The target was a bacterial glycerol-3-phosphate cytidylyltransferase: MKIGYTTGVYDLFHIGHLNLLKNAKGLCDKLIVGVTVDELVSYKNKKAVIPFNERLEIVRSIKYVDAAIPQECIDKFEQWKKLRFDILFVGDDWYNSPSWAEMEKKFAEVNVKIIYFPYTKGTSSTILNNTLKKLREE

The starting design was a 93-residue helical minibinder: NEEIERLRAQLLAEMREYIRDGYDDITDEEFREFQRLFYVGRQLLNAIETDGEYEGDGEYYDPTLSLEENYERVKRRFDRLYEQIAERIRRER

The two are predicted to dock like this:
Amino acid sequence: MKIGYTTGVYDLFHIGHLNLLKNAKGLCDKLIVGVTVDELVSYKNKKAVIPFNERLEIVRSIKYVDAAIPQECIDKFEQWKKLRFDILFVGDDWYNSPSWAEMEKKFAEVNVKIIYFPYTKGTSSTILNNTLKKLREE
Amino acid sequence: NEEIERLRAQLLAEMREYIRDGYDDITDEEFREFQRLFYVGRQLLNAIETDGEYEGDGEYYDPTLSLEENYERVKRRFDRLYEQIAERIRRER
């Protein structure tokens, strides 16, 4: 049995989010999803439109998600110590990032595979937010 | 595009078989290359679907070739690597 883990804000949940979770579940037996708490979103100089508790409930309801939990810190290795997942799924923001190379080394030492997913074309939170801003200015 | 979705599903299914069959036996170096080919392949399919520019990692990408030709090269490398790893594992069992 292989346990997968991925994290995200999952604000304004859309087909891009669903496809990522579907693809991740296709590569593991159980998928745990960390949903970013509002405090951690602010650390990234962003704000979620939908509050954390609602984002968590939505993600928890998705059929590809076996468990949804709060993501309260950025450090994926600290999360691994608690969750002992086998596969870490990350978005393409981190692909070939020098800061992520150290995380790759740490996870290799404990036999955790990291799999990168490029974003699929389509609706995104950025597109939706820009659309909403445009509609409100009219 | 139905053809692009078919190719995406095929690549995902092959990655799943690889994880199912080789997870405990694959070396870190083998997995890193396999993951890079998987990622680049999916990025190329995204670019083909949008009739857009490839915005991913430059390794395994030749800008003198079409997006479709680049995908074919990457897919051949992906398939060859899978077979090489499978053969190594069979020999070692």
């Amino acid at each position: 049995m292989k346990i997968g883990y991925t994290t995200g804000v999952y604000d304004l949940f859309h087909i891009g989010h669903l496809n990522l979770l579907k693809n991740a579940k296709g590569l593991c037996d159980k998928l745990i999803v960390g949903v970013t708490v509002d405090e951690l979103v602010s650390y990234k100089n962003k704000k979620a439109v939908i509050p954390f508790n609602e984002r968590l409930e939505i993600v928890r309801s998705i059929k590809y998600v076996d468990a949804a939990i709060p993501q309260e810190c950025i450090d994926k290795f600290e999360q691994w110590k608690k969750l002992r997942f086998d596969i870490l799924f990350v978005g393409d923001d981190w692909y070939n990032s020098p800061s992520w190379a150290e995380m790759e080394k740490k996870f290799a030492e404990v036999n955790v595979k990291i799999i990168y997913f490029p974003y699929t074309k389509g609706t995104s939170s950025t597109i939706l937010n820009n659309t909403l801003k445009k509609l409100r200015e009219e | 595009n139905e053809e692009i979705e078919r190719l995406r599903a095929q690549l995902l299914a092959e990655m799943r078989e690889y994880i199912r069959d080789g997870y405990d036996d694959i070396t870190d170096e083998e997995f890193r290359e396999f993951q890079r080919l998987f990622y680049v392949g999916r990025q190329l399919l995204n670019a083909i679907e949008t009739d857009g520019e490839y915005e991913g990692d430059g390794e395994y990408y030749d800008p003198t070739l079409s997006l479709e030709e680049n995908y074919e090269r990457v897919k051949r490398r992906f398939d060859r690597l899978y077979e090489q790893i499978a053969e190594r594992i069979r020999r070692e069992r």

The site spanned a target helix bearing Asn23, Gly26 and Leu27, strands bearing Lys2, Ile87 and Lys113 through Phe117, and the nearby loops. The binder's first helix laid Leu12, Met15, Arg16 and Ile19 around the target's Leu27, while its second helix followed the target chain from Lys113 to Lys121. All structures and outcomes were computed rather than measured, with each change in binding reflecting how a structure prediction model rated the interface.

The first mutant of the starting design, Y39Q/D57E, altered two binder residues. Tyr39, in the second helix, had rested against the target's Asp92, Tyr95, Tyr116, Phe117 and Pro118, and the loop residue Asp57 had hydrogen-bonded to the target's Tyr95 and Asn96. Predicted binding was sharply reduced. No reliable pose emerged, and the effects of the two swaps could not be separated.

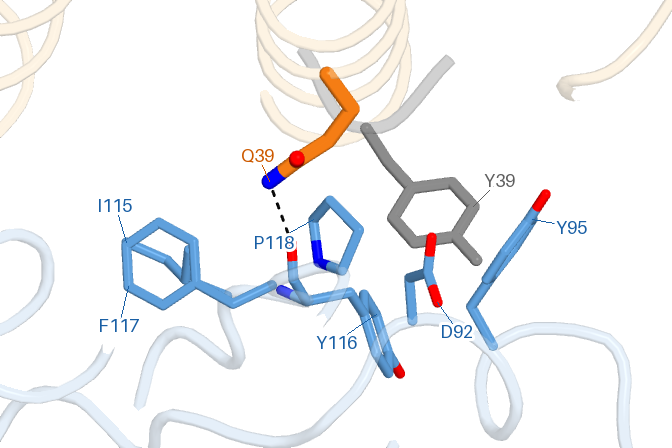
Y39Q is shown with the old side chain in gray, the new one in orange, and target residues Asp92, Tyr95 and Ile115 through Pro118 in blue. Each close-up shows one of several predicted models, with close polar atoms joined by dashes; the description keeps to bonds found in a majority of the models.

Y23G/Y39Q paired the same glutamine with a swap in the first helix, where Tyr23 had touched the target's Lys2, Asp86 and Lys113 and hydrogen-bonded to the backbone of Asp86 and Asn111. Predicted affinity decreased greatly. Gly23 only grazed Lys113, and Gln39 traded the tyrosine's broad packing for a hydrogen bond to the backbone of target Tyr116. Removing two rings probably cost too much buried surface, though the share of each was unknown.

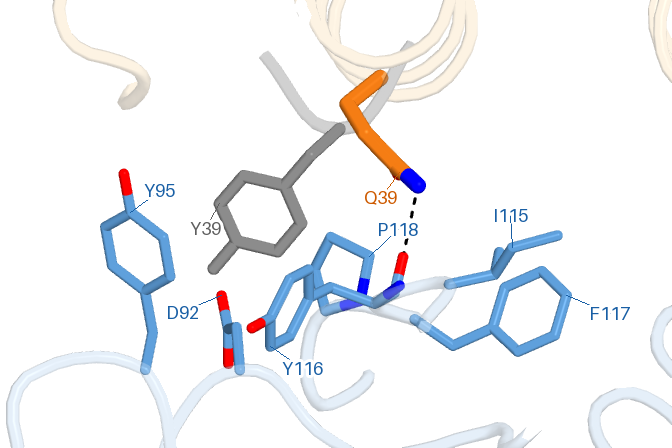
Y39Q is drawn beside target residues Asp92, Tyr95 and Ile115 through Pro118.

R32L replaced a second-helix arginine that had no lasting contact with the target. The swap was predicted to weaken binding severely, and the binder could no longer be placed with confidence. The contacts offered no explanation for this.

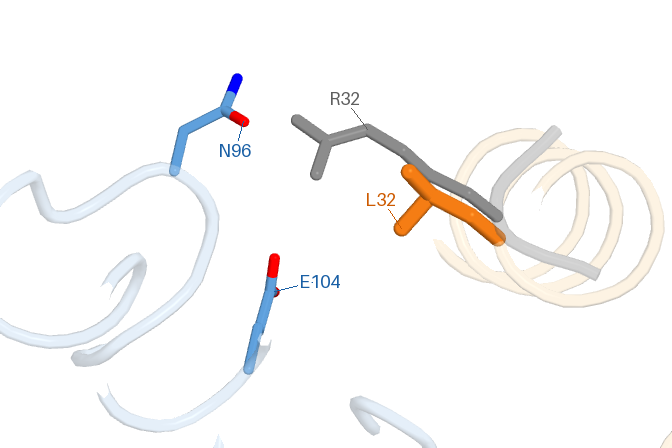
R32L is laid onto the starting design's pose, near target residues Asn96 and Glu104.

Farther along that helix, E49D shortened an acidic side chain that also lacked a steady target partner. Predicted binding was essentially unchanged. Asp49 likewise made no stable contact, and a swap that preserved the charge outside the interface presumably disturbed little.

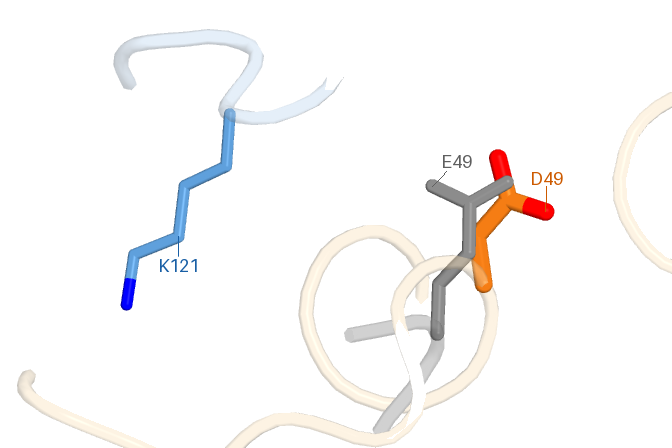
E49D appears with the target's Lys121.

Y23H put a smaller, more polar ring in place of the tyrosine that lay against the target's Lys2, Asp86 and Lys113. Predicted affinity stayed about level. His23 still packed against both lysines, kept the hydrogen bond to the Asp86 backbone and added one to Lys2. Another flat ring could apparently do the tyrosine's job, but the swap was not retained.

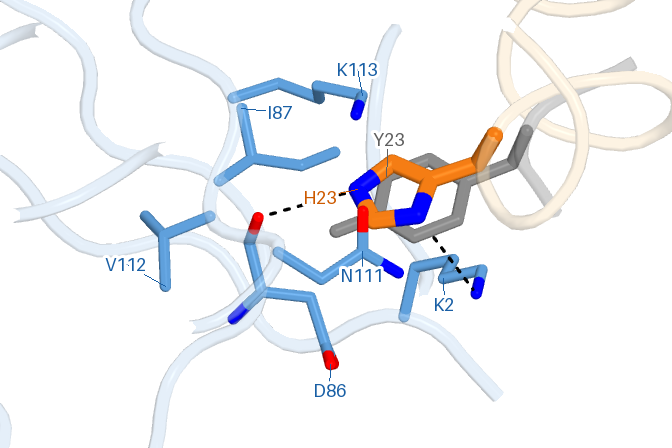
Y23H is shown among target residues Lys2, Asp86, Ile87, Asn111 and Lys113.

Y39W enlarged the binder ring that bridged the target's Asp92 and Tyr95 to its Tyr116, Phe117 and Pro118. This mutant was predicted to diminish binding. Trp39 reached only Asp92, and the binder's Met15 and Phe38 both came away from target Ile115. The indole was probably too bulky to settle where the phenol had, so aromatic character alone did not suffice.

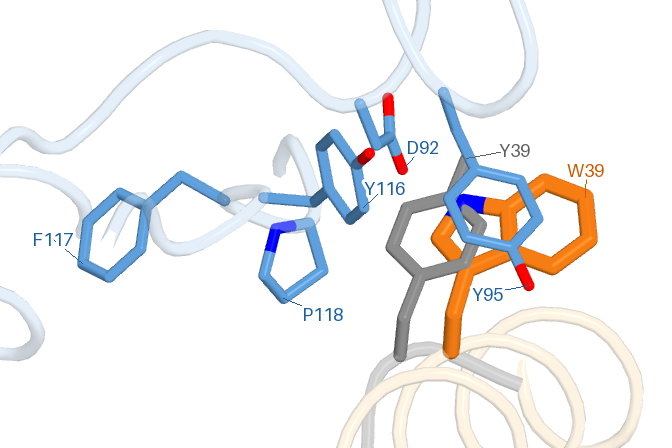
Y39W is drawn with target residues Asp92, Tyr95, Tyr116, Phe117 and Pro118.

Near the start of the second helix, F31V exchanged a ring lying on the target's Lys113 and Ile115 for a short, branched side chain. Predicted affinity decreased. Val31 touched Lys113 alone, and the binder adopted a different pose, suggesting that the phenylalanine helped seat the helix against the target strand.

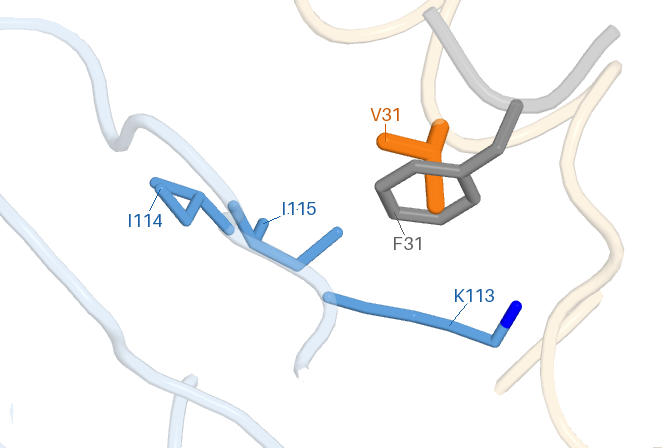
F31V appears beside target residues Lys113, Ile114 and Ile115.

Y39E introduced a carboxylate where the binder's tyrosine had met the target's Asp92 and the rings of Tyr95, Tyr116, Phe117 and Pro118. Predicted binding was greatly reduced, and the model found no dependable arrangement for the complex. Glutamate lacks a broad packing face, and its charge may have been both costly to bury and repelled by Asp92.

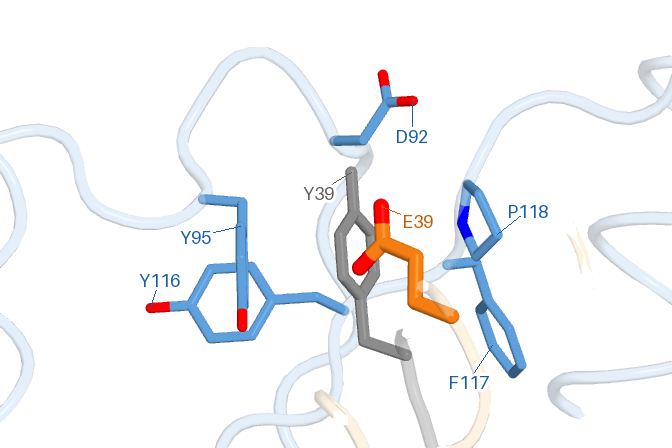
Y39E is laid onto the starting design's pose, with target residues Asp92, Tyr95 and Tyr116 through Pro118.

R42Q removed the charge from a second-helix residue that leaned on the target's Pro118. The swap was predicted to strengthen binding, and this mutant replaced the starting design as the parent for further swaps. Gln42 kept the proline contact, while elsewhere the binder's Tyr23 gained a backbone hydrogen bond with target Lys113 and its Arg16 left target Cys28. A shorter, neutral side chain may have suited the nonpolar proline better, although the local contacts showed no clear cause.

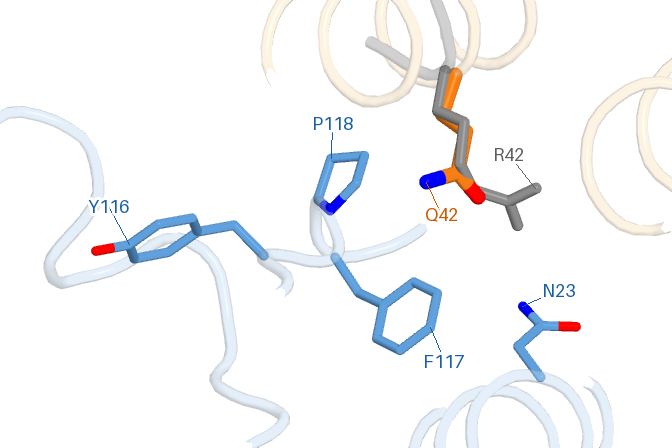
R42Q is shown with target residues Asn23, Tyr116, Phe117 and Pro118.

On this parent, L12F enlarged a first-helix leucine that touched the target's Asn23 and Leu27. Predicted affinity increased, and the swap was carried forward alongside R42Q. Phe12 held both contacts and also reached target Phe117, and the binder's Gln42 formed a hydrogen bond to the backbone of target Tyr116. A ring spanning the target's helix and strand plausibly outweighed the losses, which included the hydrogen bond from binder Arg16 to the backbone of target Gly26.

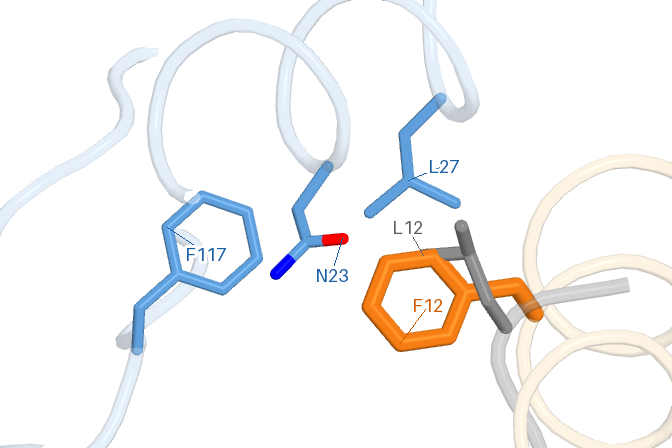
L12F is drawn against target residues Asn23, Leu27 and Phe117.

F31L substituted an aliphatic side chain for a phenylalanine whose only target partner in this parent was Lys113. The result was a steep decrease in predicted affinity. Leu31 still met Lys113, but the binder's Gln35 stopped packing against target Ile115 and Tyr116, and its Tyr23 no longer packed against target Asp86. As with valine, hydrophobicity seemed unable to replace the ring's shape in positioning neighboring residues.

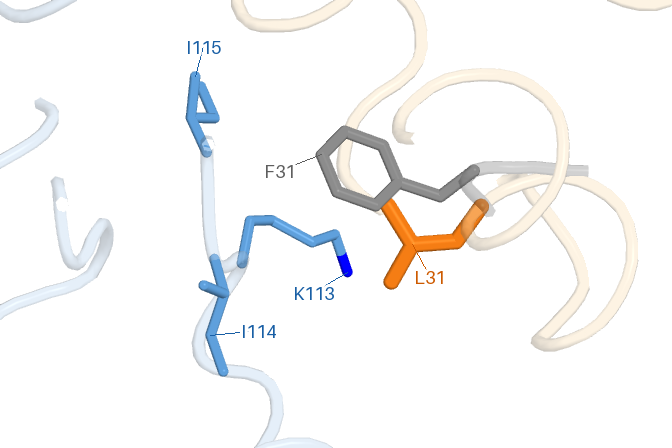
F31L appears with the target's Lys113, Ile114 and Ile115.

Y39A cut back to a methyl group the binder tyrosine that now contacted the target's Asp92, Tyr116, Phe117 and Pro118. It was predicted to diminish binding drastically. Ala39 merely brushed Tyr116 and Pro118, which probably left bare the surface that the ring had covered.

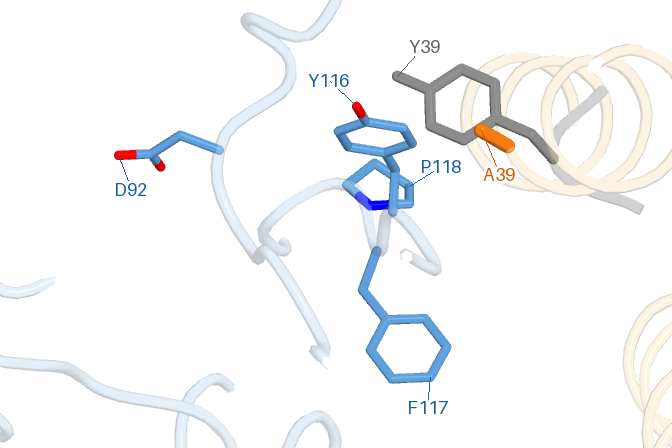
Y39A is shown beside target residues Asp92, Tyr116, Phe117 and Pro118.

Y23F/I85R removed the hydroxyl from Tyr23, a hydrogen-bond partner of the target backbone at Asp86 and Asn111, and placed a charge at a third-helix position with no regular target contact. Predicted binding was about the same, and the parent was kept. Phe23 lost those hydrogen bonds but extended its packing to target Ile87, the binder's Asp24 picked up a hydrogen bond to Asn111, and Arg85 stayed out of the interface. Gains and losses may simply have balanced.

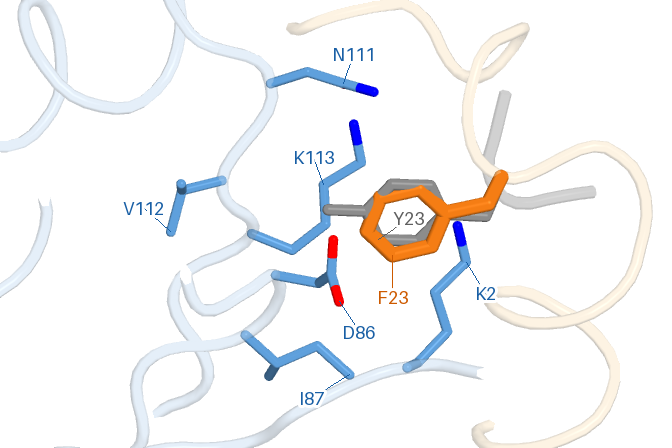
Y23F is drawn among target residues Lys2, Asp86, Ile87, Asn111 and Lys113.

Y23F/Q35N combined the same phenylalanine with a shorter amide in the second helix, where Gln35 had lain against the target's Ile115 and Tyr116. Together the swaps were predicted to boost binding, and both passed into the parent. Asn35 hydrogen-bonded to the backbone of target Ile114, Phe23 again reached target Ile87, and the binder's Met15 regained Ile115. The earlier neutral result with Y23F hinted that the short amide fitted the strand edge well, but neither swap was tested alone.

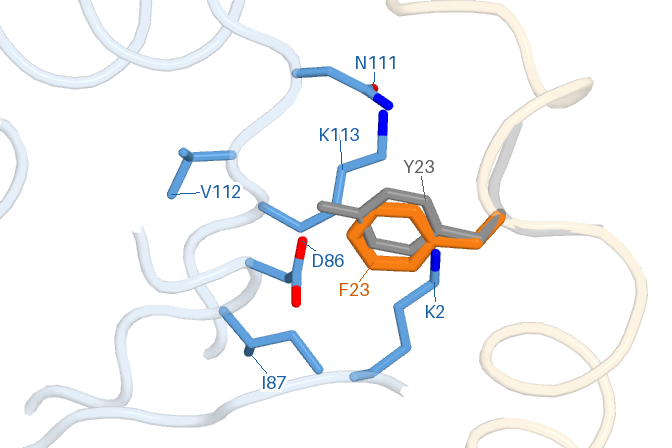
Y23F appears with target residues Lys2, Asp86, Ile87 and Asn111 through Lys113.

F31A stripped away the binder ring that rested on the target's Lys113. Predicted binding was reduced by a wide margin. Ala31 made no persistent contact, and the binder's Phe23 slipped off target Asp86 and Ile87. This again suggested that Phe31 supported the surrounding interface beyond its own modest footprint.

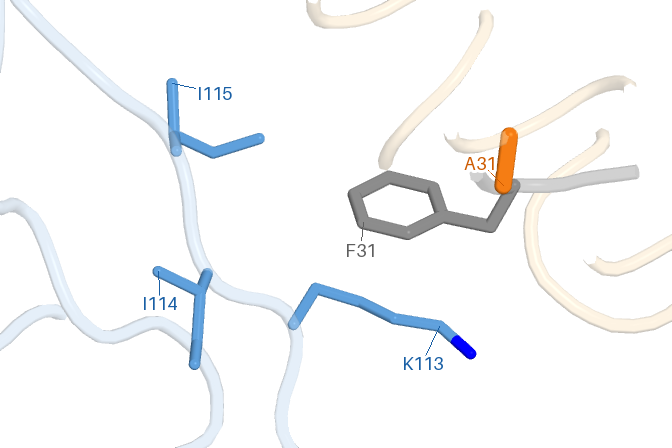
F31A is shown next to target residues Lys113, Ile114 and Ile115.

E55K reversed the charge of a binder loop residue that had no consistent partner on the target. Predicted affinity hardly moved, and the swap was left behind. Lys55 formed no steady contact either, so the charge there probably mattered little.

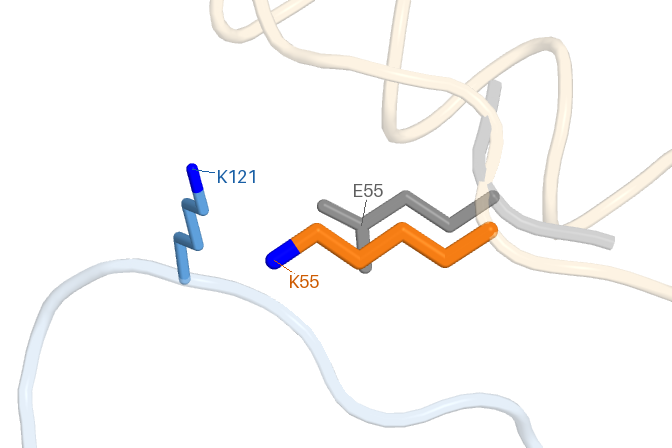
E55K is drawn with the target's Lys121.

R16I replaced a first-helix arginine that lay along the target's Leu27 and Cys28 and formed a salt bridge with Asp29. The swap was predicted to weaken binding. Ile16 only skimmed target Gly26 and Leu27, and the salt bridge was gone. Arginine had probably served in two ways, with its long stem providing packing and its tip a complementary charge.

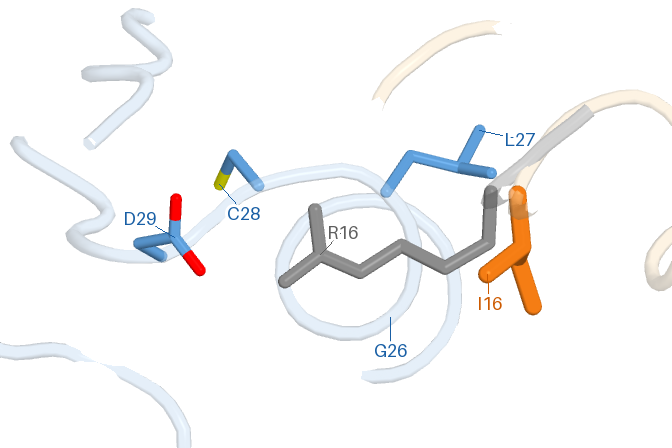
R16I appears beside target residues Gly26, Leu27, Cys28 and Asp29.

The best design overall was L12F/Y23F/Q35N/R42Q, with a confidently modelled interface and predicted binding greatly improved over the start: NEEIERLRAQLFAEMREYIRDGFDDITDEEFREFNRLFYVGQQLLNAIETDGEYEGDGEYYDPTLSLEENYERVKRRFDRLYEQIAERIRRER

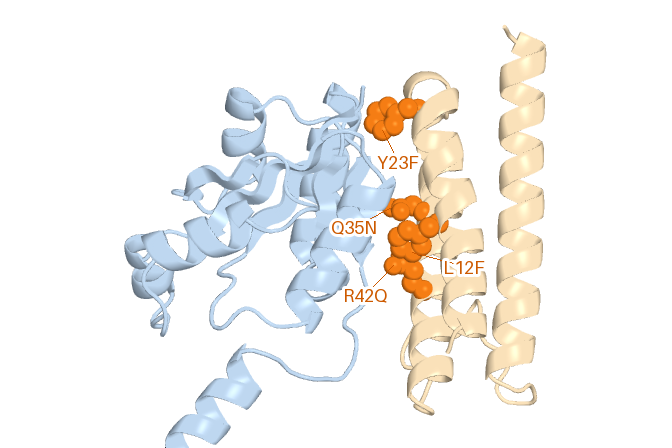
The final complex is shown with the target in pale blue, the binder in pale orange, and the side chains that differ from the start as orange spheres.

Against this target, the predictions favored two binder helices that presented aromatic rings flanked by well-matched polar groups. On the first helix, Phe12, Met15 and Ile19 surrounded the target's Leu27, with phenylalanine preferred to leucine at position 12, probably because it also reached target Phe117. Arg16 and Asp24 supplied countercharges to the target's Asp29 and Lys2, respectively. Position 23 accommodated tyrosine, histidine or phenylalanine, each offering a flat ring to the target's Lys2 and Lys113.

On the second helix, the predictions favored phenylalanine at 31 and tyrosine at 39 over every replacement tried, while Phe38 covered the target's Leu27 and Ile115. Neutral amides lined the target strand and hydrogen-bonded to its backbone: glutamine at 42 and, in company with Phe23, asparagine at 35. The swaps to avoid, by prediction, were smaller aliphatic residues at 31, a smaller, acidic or bulkier side chain at 39, isoleucine in place of the salt-bridging Arg16, and leucine in place of Arg32, even though that arginine had no steady hold on the target.